The starting design is a nanobody, 112 residues long, set against a fibronectin type-III domain of human neuronal cell adhesion molecule, a cell-surface protein of the nervous system. Every structure and every verdict on binding below was computed by structure prediction; none was measured at the bench. Residues are numbered sequentially along each chain as shown, not by an antibody scheme.

Target: QAVNPRISNLTAAAAETYANISWEYEGPEHVNFYVEYGVAGSKEEWRKEIVNGSRSFFGLKGLMPGTAYKVRVGAVGDSGFVSSEDVFETGPA

Starting nanobody: EVQLVESGGGLVQAGGSLRLSCVASGIISNLNGMAWYRQPPGNERDWVATIFSSGTYSADSVKGRFTVSRDNAKNTLYLQMNSLEPEDTATYYCWDRRNKIWGQGTLVTVSS

Co-folded model of the target and the binder:
Amino acid sequence: QAVNPRISNLTAAAAETYANISWEYEGPEHVNFYVEYGVAGSKEEWRKEIVNGSRSFFGLKGLMPGTAYKVRVGAVGDSGFVSSEDVFETGPA
Amino acid sequence: EVQLVESGGGLVQAGGSLRLSCVASGIISNLNGMAWYRQPPGNERDWVATIFSSGTYSADSVKGRFTVSRDNAKNTLYLQMNSLEPEDTATYYCWDRRNKIWGQGTLVTVSS
Repeated sequence: QAVNPRISNLTAAAAETYANISWEYEGPEHVNFYVEYGVAGSKEEWRKEIVNGSRSFFGLKGLMPGTAYKVRVGAVGDSGFVSSEDVFETGPA
Repeated sequence: EVQLVESGGGLVQAGGSLRLSCVASGIISNLNGMAWYRQPPGNERDWVATIFSSGTYSADSVKGRFTVSRDNAKNTLYLQMNSLEPEDTATYYCWDRRNKIWGQGTLVTVSS
């Protein structure tokens, strides 16, 4: 039986040029997570990373200081794609 | 002591509009980083929109329909909600990132 997957408690702990992203996941085992992020309000240079499903965290590096970023964490489950999103701001230079 | 009080929720038909207000009281220098989140019945709290000094940002599911804004003179954050859908039914919460406080919420029910 399929489990209704859910990603929750997406949290960003941001410094000047990096952010540690963490989340909680409830759903089927052995999924991968898809972490997408980029400058909020811009379509250019969005990054996409694949994170092994045994981890519920990921470090975003090479960020610009004093900049708003949008982040989305998603997973593909038996009943489709689920995701959670939020926005954070890096510290000043 | 900072407190957040949301208002403006209610029952509205699909396609309708509502404007939510979040009045901040106490010592607040500005509204930077304040946000709206919503919790649909039986679900987790989801991000809706945030206002930073750099601009306003919103979740994809509400982009083009919801607009966050502020009136610093009144210490009030607003959420203008247009083209409401039944899926927008939720308790809407104001979040002050700086002081890490939530408001008590205002219920929005969108009926067909």

In its modelled pose the nanobody sat mainly on strand residues of the target, using CDR2 and the framework around it. The middle of the contact was greasy: the binder's F52 lay against the target's A68, V87, F88 and E89, its Y57 against A40, A68 and V87, and its T50 against V87. Charged and polar contacts surrounded this patch. The binder's E44 formed a salt bridge with the target's R6 and also touched S8, while Y37 hydrogen-bonded to D86. W47 covered K70, E85, D86 and V87. At the end of CDR2, the backbone of S58 hydrogen-bonded to K70 and A59 rested on E85. Next to them D60 formed salt bridges with K70 and R72 and a backbone hydrogen bond to E85, although its negative charge also lay close to that of E85.

Y57V/S58Y, two neighbouring CDR2 mutations in the starting design, made a far poorer predicted binder. Y57 had covered the target's A40, A68 and V87, and S58 had bonded to K70 through its backbone. The mutant's placement was too uncertain to read new contacts from. Valine's smaller, ringless side chain probably covered less of that patch, but the pair doesn't separate the two mutations. The starting design remained the running best.

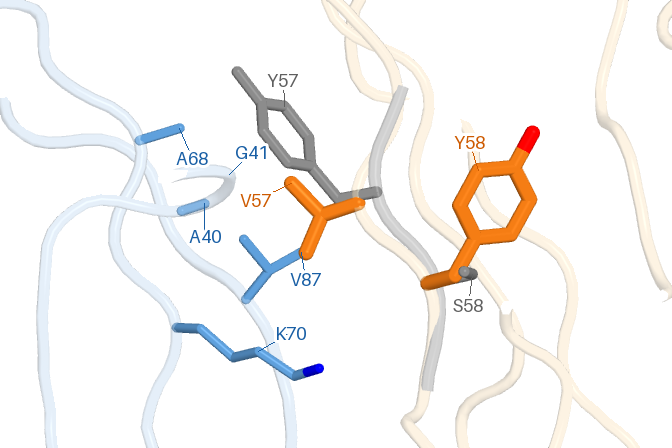
Y57V and S58Y laid onto the earlier design's pose, with the old side chains gray, the new ones orange and the target's A40, G41, A68, K70 and V87 blue. Only one of the repeated predictions is pictured each time, with dashes for its possible hydrogen bonds; some don't hold up in repeat predictions, and the text doesn't count them.

A59G, a single mutation in CDR2 of the starting design, ranked better and became the running best. A59 had rested on the target's E85; G59 made only faint contact with K70 and E85. Elsewhere, the binder's Y37 now lay against D86 as well as hydrogen-bonding to it. Removing the methyl group may have let the chain sit more comfortably here, since the gain came with less contact at position 59 itself.

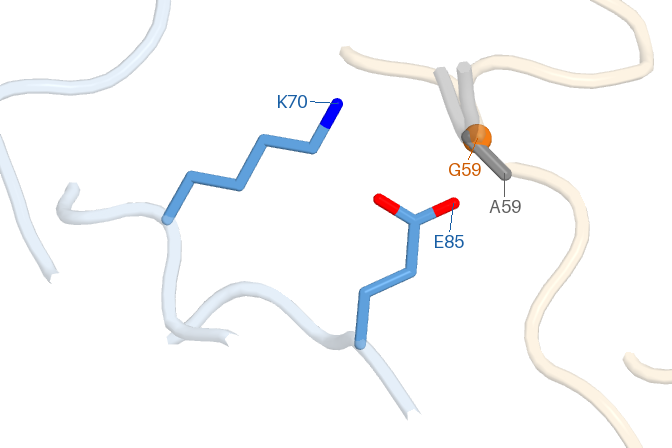
A59G in close-up, beside the target's K70 and E85.

S58Y/R97K, one mutation in CDR2 and one in CDR3, improved the modelled interface again and was carried forward. The backbone bond from position 58 to the target's K70 was the same with tyrosine as with serine. At position 97, arginine had only grazed V87, whereas K97 formed a salt bridge with D86. That new pairing of opposite charges is a likely source of the gain, though Y58 may have contributed too.

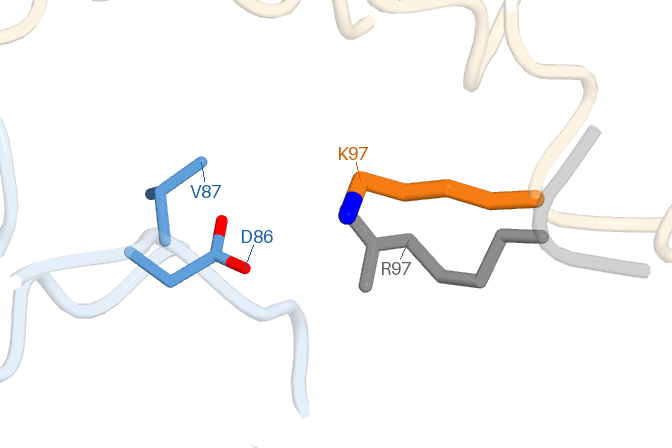
R97K in close-up, with the target's D86 and V87.

N30S/N99R, in CDR1 and CDR3, left the predicted binding about level with the running best, which stayed in place. Neither asparagine had a steady contact with the target, and neither S30 nor R99 gained one. Positions this far out of the contact would be expected to matter little, even when one of them takes on a positive charge.

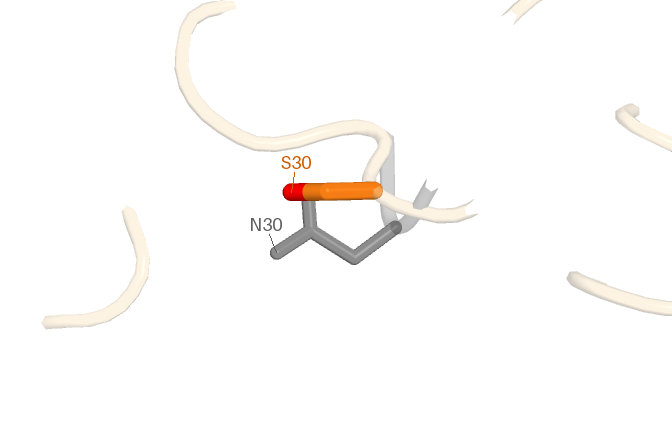
N30S in close-up, where no target residue is near enough to be drawn.

F52T/Y57V, both in CDR2, was a far worse predicted binder than the running best, so neither mutation was kept. F52 had covered the target's A68, V87, F88 and E89, and Y57 had covered A40, A68 and V87. With both rings gone, the model no longer gave a trustworthy placement. The likely reason is the loss of greasy, aromatic surface over V87 and its neighbours, though the shares of the two mutations can't be told apart.

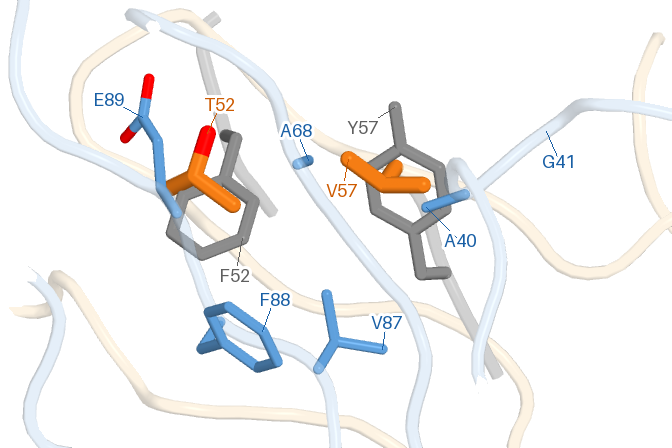
F52T and Y57V in close-up, with the target's A40, G41, A68, V87, F88 and E89.

R98K, a single CDR3 mutation, ranked about the same as the running best and was not carried forward. Neither arginine nor lysine at 98 held a steady contact with the target, and both are positively charged. Away from the mutation, the binder's S54 gained a hydrogen bond to E89 while N43 lost one to R6. These shifts came with no clear change in predicted binding.

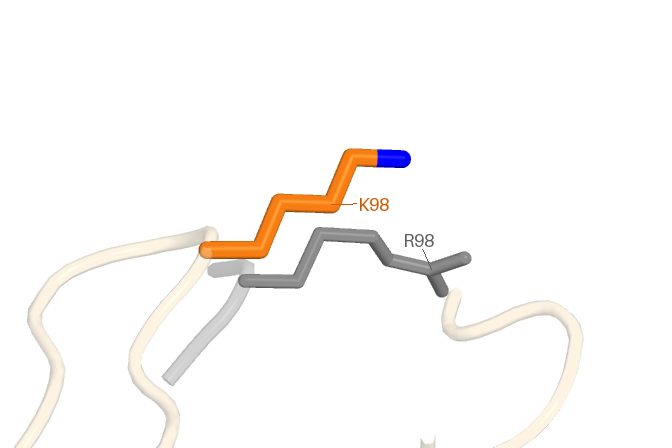
R98K in close-up, with no target residue near enough to be drawn.

G59D, a single CDR2 mutation, made the predicted binding far worse, and the running best was unchanged. G59 had only brushed the target's E85. Aspartate put a negative charge beside that glutamate, where the binder's D60 already brought one, and the predicted placement became unreliable. Repulsion between like charges is the probable cause, with the added bulk perhaps contributing.

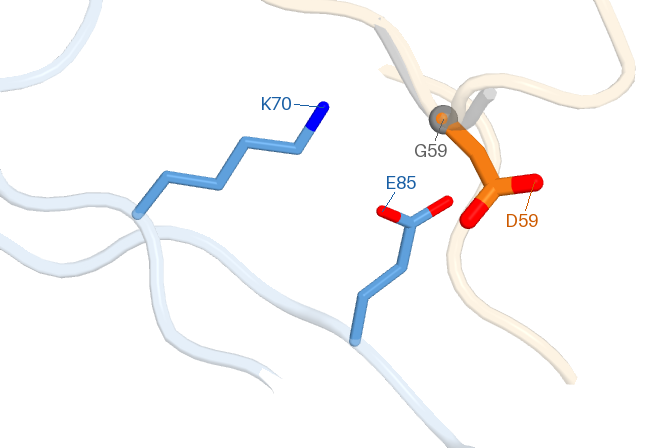
G59D laid onto the earlier design's pose, near the target's K70 and E85.

Y57P, on its own in CDR2, was a far poorer predicted binder than the running best and was dropped. Tyrosine had lain over the target's A40, A68 and V87. Proline is smaller, has no aromatic ring and stiffens the backbone, and no dependable placement came out of the model. The lost aromatic cover is a reasonable explanation, though proline's stiffness could also have played a part.

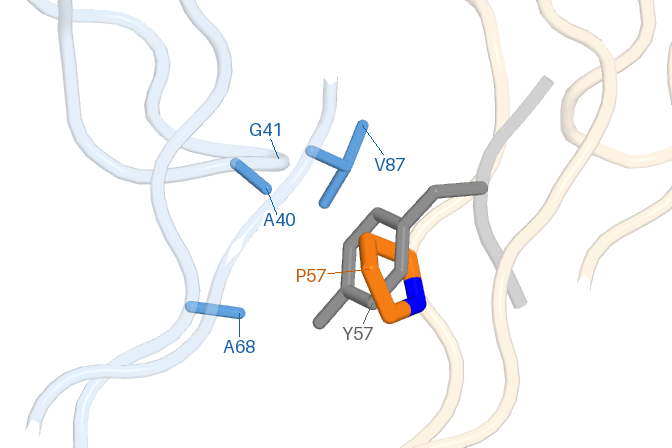
Y57P in close-up, with the target's A40, G41, A68 and V87.

Y57L, again a single mutation at this position, also ranked far worse, leaving the running best as it was. Leucine is greasy, as the target's A40, A68 and V87 would seem to favor, yet the predicted placement was again unreliable. This suggests that greasiness alone was not enough and that the broad, flat ring of tyrosine mattered.

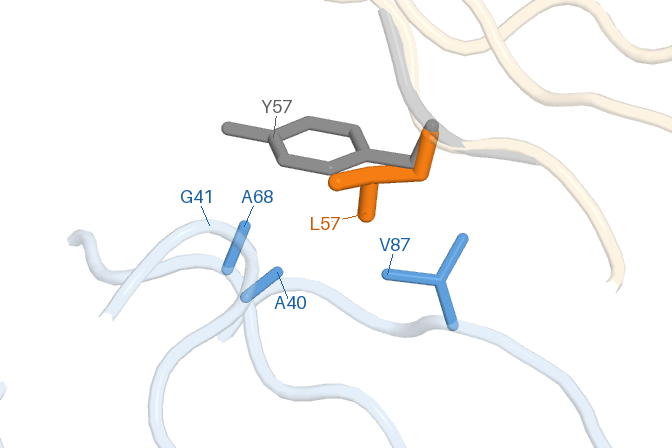
Y57L laid onto the earlier design's pose, against the target's A40, G41, A68 and V87.

T50N/Y57F, both in CDR2, caused a large deterioration in the modelled interface, and the running best stood. T50 had touched the target's V87, and Y57 had covered A40, A68 and V87. Phenylalanine keeps the ring and loses only the hydroxyl, which had no modelled hydrogen bond to the target. Asparagine's more polar side chain may have suited V87 poorly, but the pair leaves open which mutation did the harm.

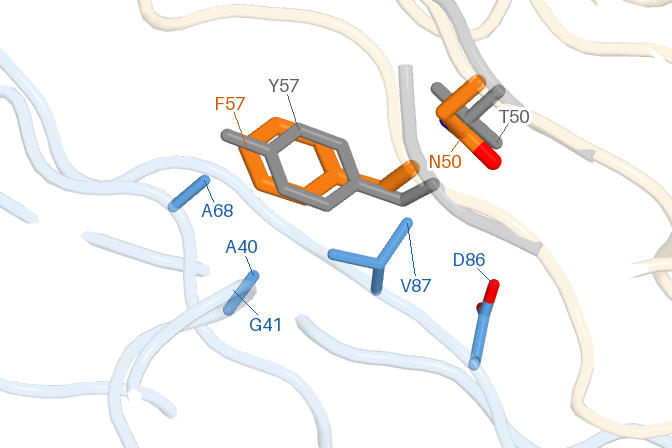
T50N and Y57F in close-up, with the target's A40, G41, A68, D86 and V87.

T50L/Y58T, also in CDR2, came out as a far worse predicted binder and was not kept. T50 had touched the target's V87, and Y58 had bonded to K70 through its backbone. Leucine is greasier than threonine and might have been expected to suit V87, so greasiness doesn't account for the result. Its extra size may have been a problem, but the new placement was too uncertain to show this, and Y58T may share the blame.

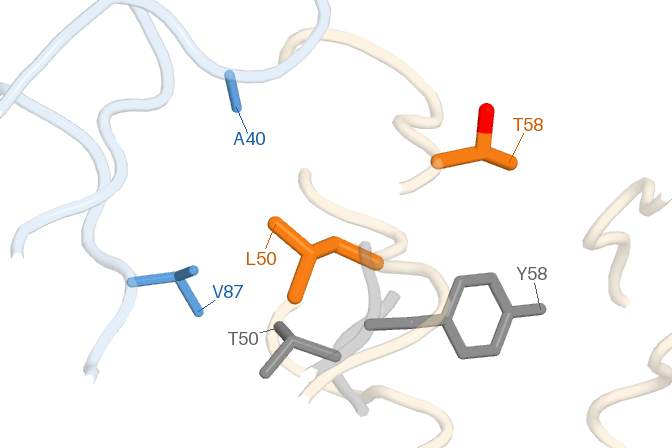
T50L and Y58T in close-up, with the target's A40 and V87.

I28P/R98K, in CDR1 and CDR3, was a better predicted binder and became the running best. None of the side chains involved, old or new, had a steady contact with the target, and the binder's N43 lost its hydrogen bond to R6. R98K alone had made no clear difference in the same background, so I28P probably mattered, alone or together with K98. The contacts don't show how.

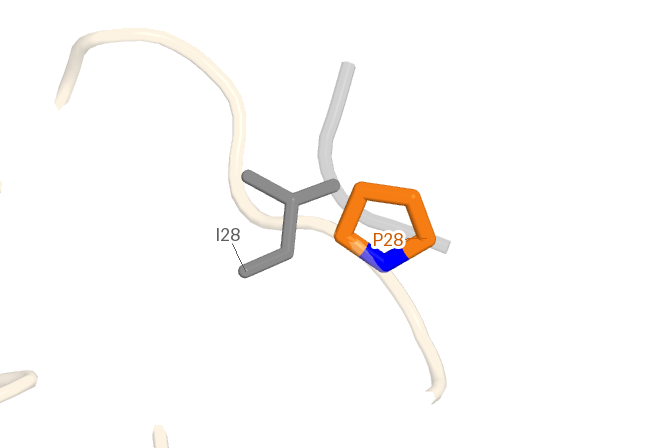
I28P in close-up, with no target residue near enough to be drawn.

Y58W/G59H, side by side in CDR2, ranked far worse than the running best, which was kept. W58 preserved the backbone bond to the target's K70, and H59 lay on E85, where glycine had barely made contact. The binder's D60, however, lost its salt bridge with R72 and its backbone bond to E85, though it also moved out of its unfavorable closeness to E85. The two bulkier side chains may have displaced D60, at a cost greater than the new contact repaid.

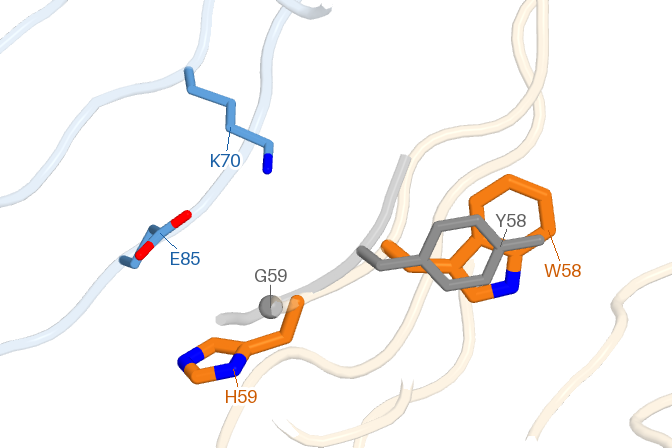
Y58W and G59H in close-up, with the target's K70 and E85.

S54G/Y58S, both in CDR2, gave a worse predicted binder, though the drop was smaller than a collapse, and the running best held. S54 had hydrogen-bonded to the target's E89; G54, with no side chain to offer, had no steady contact. At 58, serine only grazed K70 where tyrosine's backbone had bonded to it. Losing these two polar contacts probably explains the decline, but not how much each was worth.

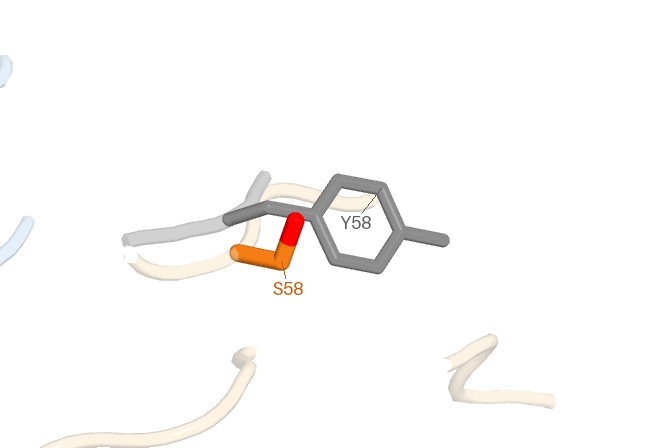
Y58S in close-up, with no target residue near enough to be drawn.

T50D/F52Y, in CDR2, was a far poorer predicted binder than the running best and was set aside. T50 had touched the target's V87, and F52 had covered A68, V87, F88 and E89. Aspartate brought a negative charge to a greasy spot near acidic residues, which is the likelier fault, since tyrosine keeps the ring at 52. Even so, the added hydroxyl can't be cleared, and the placement was not reliable enough to settle it.

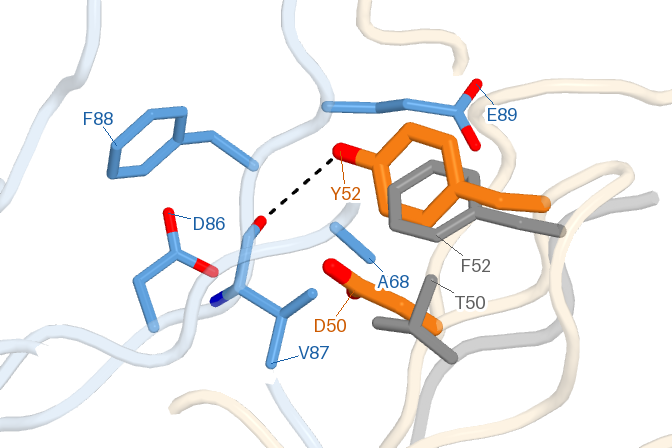
T50D and F52Y in close-up, with the target's A68, D86, V87, F88 and E89.

F52M/Y57H, another CDR2 pair, left the predicted binding far worse, with no change to the running best. The phenylalanine had covered the target's A68, V87, F88 and E89, and the tyrosine A40, A68 and V87. Methionine is greasy but has no ring; histidine has a ring, but a smaller and more polar one. Poorer cover of the greasy patch is a fair inference, although no trustworthy placement was available to confirm it.

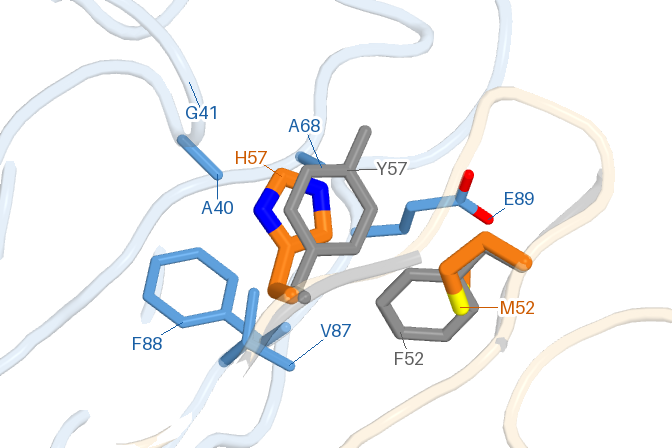
F52M and Y57H laid onto the earlier design's pose, over the target's A40, G41, A68, V87, F88 and E89.

F52R/Y57W, at the same two positions, was likewise a far worse predicted binder, and the running best stayed. F52 had lain over the target's A68, V87, F88 and E89, and Y57 over A40, A68 and V87. Arginine could in principle pair with E89, but it would also set a charge against greasy A68, V87 and F88, which may be why the placement became unreliable. Tryptophan is aromatic but larger than tyrosine, and its own effect is hidden by the pairing.

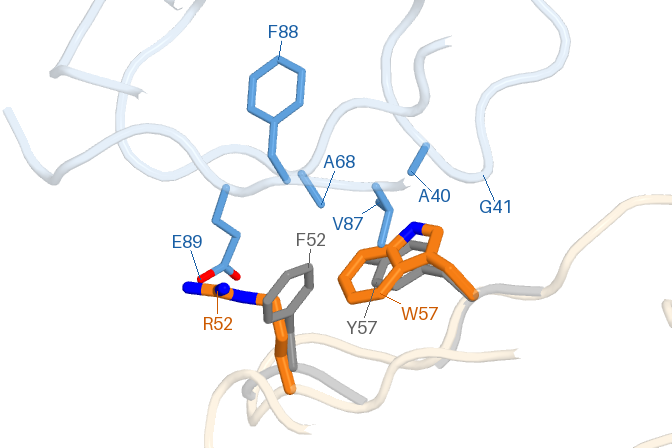
F52R and Y57W laid onto the earlier design's pose, with the target's A40, G41, A68, V87, F88 and E89.

F52M/S53D, neighbours in CDR2, also ranked far worse and was not carried forward. M52 still touched the target's V87, F88 and E89 but lost A68, while position 53 had no steady contact before or after. The salt bridge between the binder's K97 and D86 disappeared as well. Losing the ring at 52 and that charge pairing plausibly weakened the modelled interface, though D53 may also have done harm.

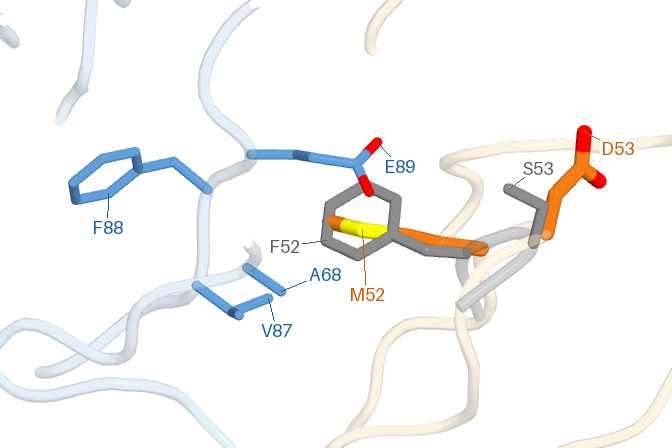
F52M and S53D in close-up, with the target's A68, V87, F88 and E89.

The overall best was therefore the I28P/R98K mutant, which also carried A59G, S58Y and R97K from earlier. It is a far better predicted binder than the starting design, and its modelled interface is held with moderate confidence.

Final nanobody: EVQLVESGGGLVQAGGSLRLSCVASGIPSNLNGMAWYRQPPGNERDWVATIFSSGTYYGDSVKGRFTVSRDNAKNTLYLQMNSLEPEDTATYYCWDKKNKIWGQGTLVTVSS

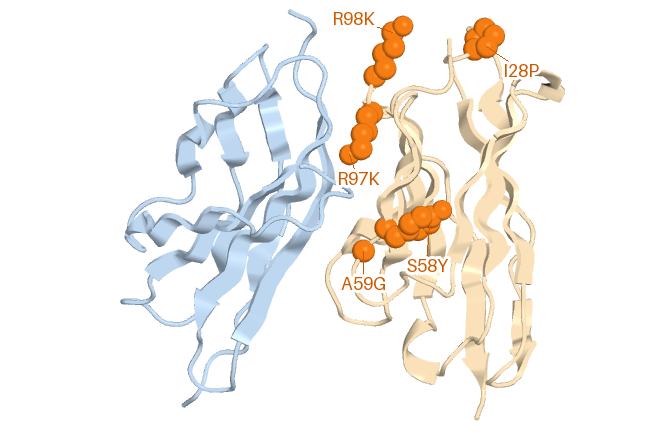
The whole final complex, with the target pale blue, the nanobody pale orange and the side chains that differ from the start shown as orange spheres.

For this target, the predictions favor a binder that lays aromatic side chains over the greasy patch of A68, V87 and F88 and meets the surrounding charges with opposite ones. The binder's Y57 is the best-supported position: valine, leucine and proline were all far worse, the last two as single mutations. Phenylalanine, histidine and tryptophan also failed there, but only alongside other mutations, so tyrosine is the safe choice. F52 appears to need its ring, and every replacement lost heavily, though never alone. T50 seems best left as a small threonine facing V87; asparagine, leucine and aspartate all came in losing pairs.

Position 59 favors glycine. Alanine was poorer, and aspartate, beside the target's E85, was far worse; histidine failed together with Y58W. At 58, tyrosine was part of a winning pair, and its backbone bond to K70 seems worth keeping, but serine made the same bond in the starting design, so the value of the tyrosine side chain is unproven. Lysine at 97 can pair with D86, and S54 can hydrogen-bond to E89; both look useful, though neither was isolated. The binder's E44 facing R6, D60 facing K70 and R72, and Y37 and W47 near D86 were never mutated, and their modelled contacts argue for leaving them alone.

Away from the contact, changes at 30, 98 and 99 made little difference, yet proline at 28 probably helped without touching the target. What the predictions most advise against is removing the aromatic cover at 57, adding negative charge beside E85, and crowding the end of CDR2 where D60 makes its contacts.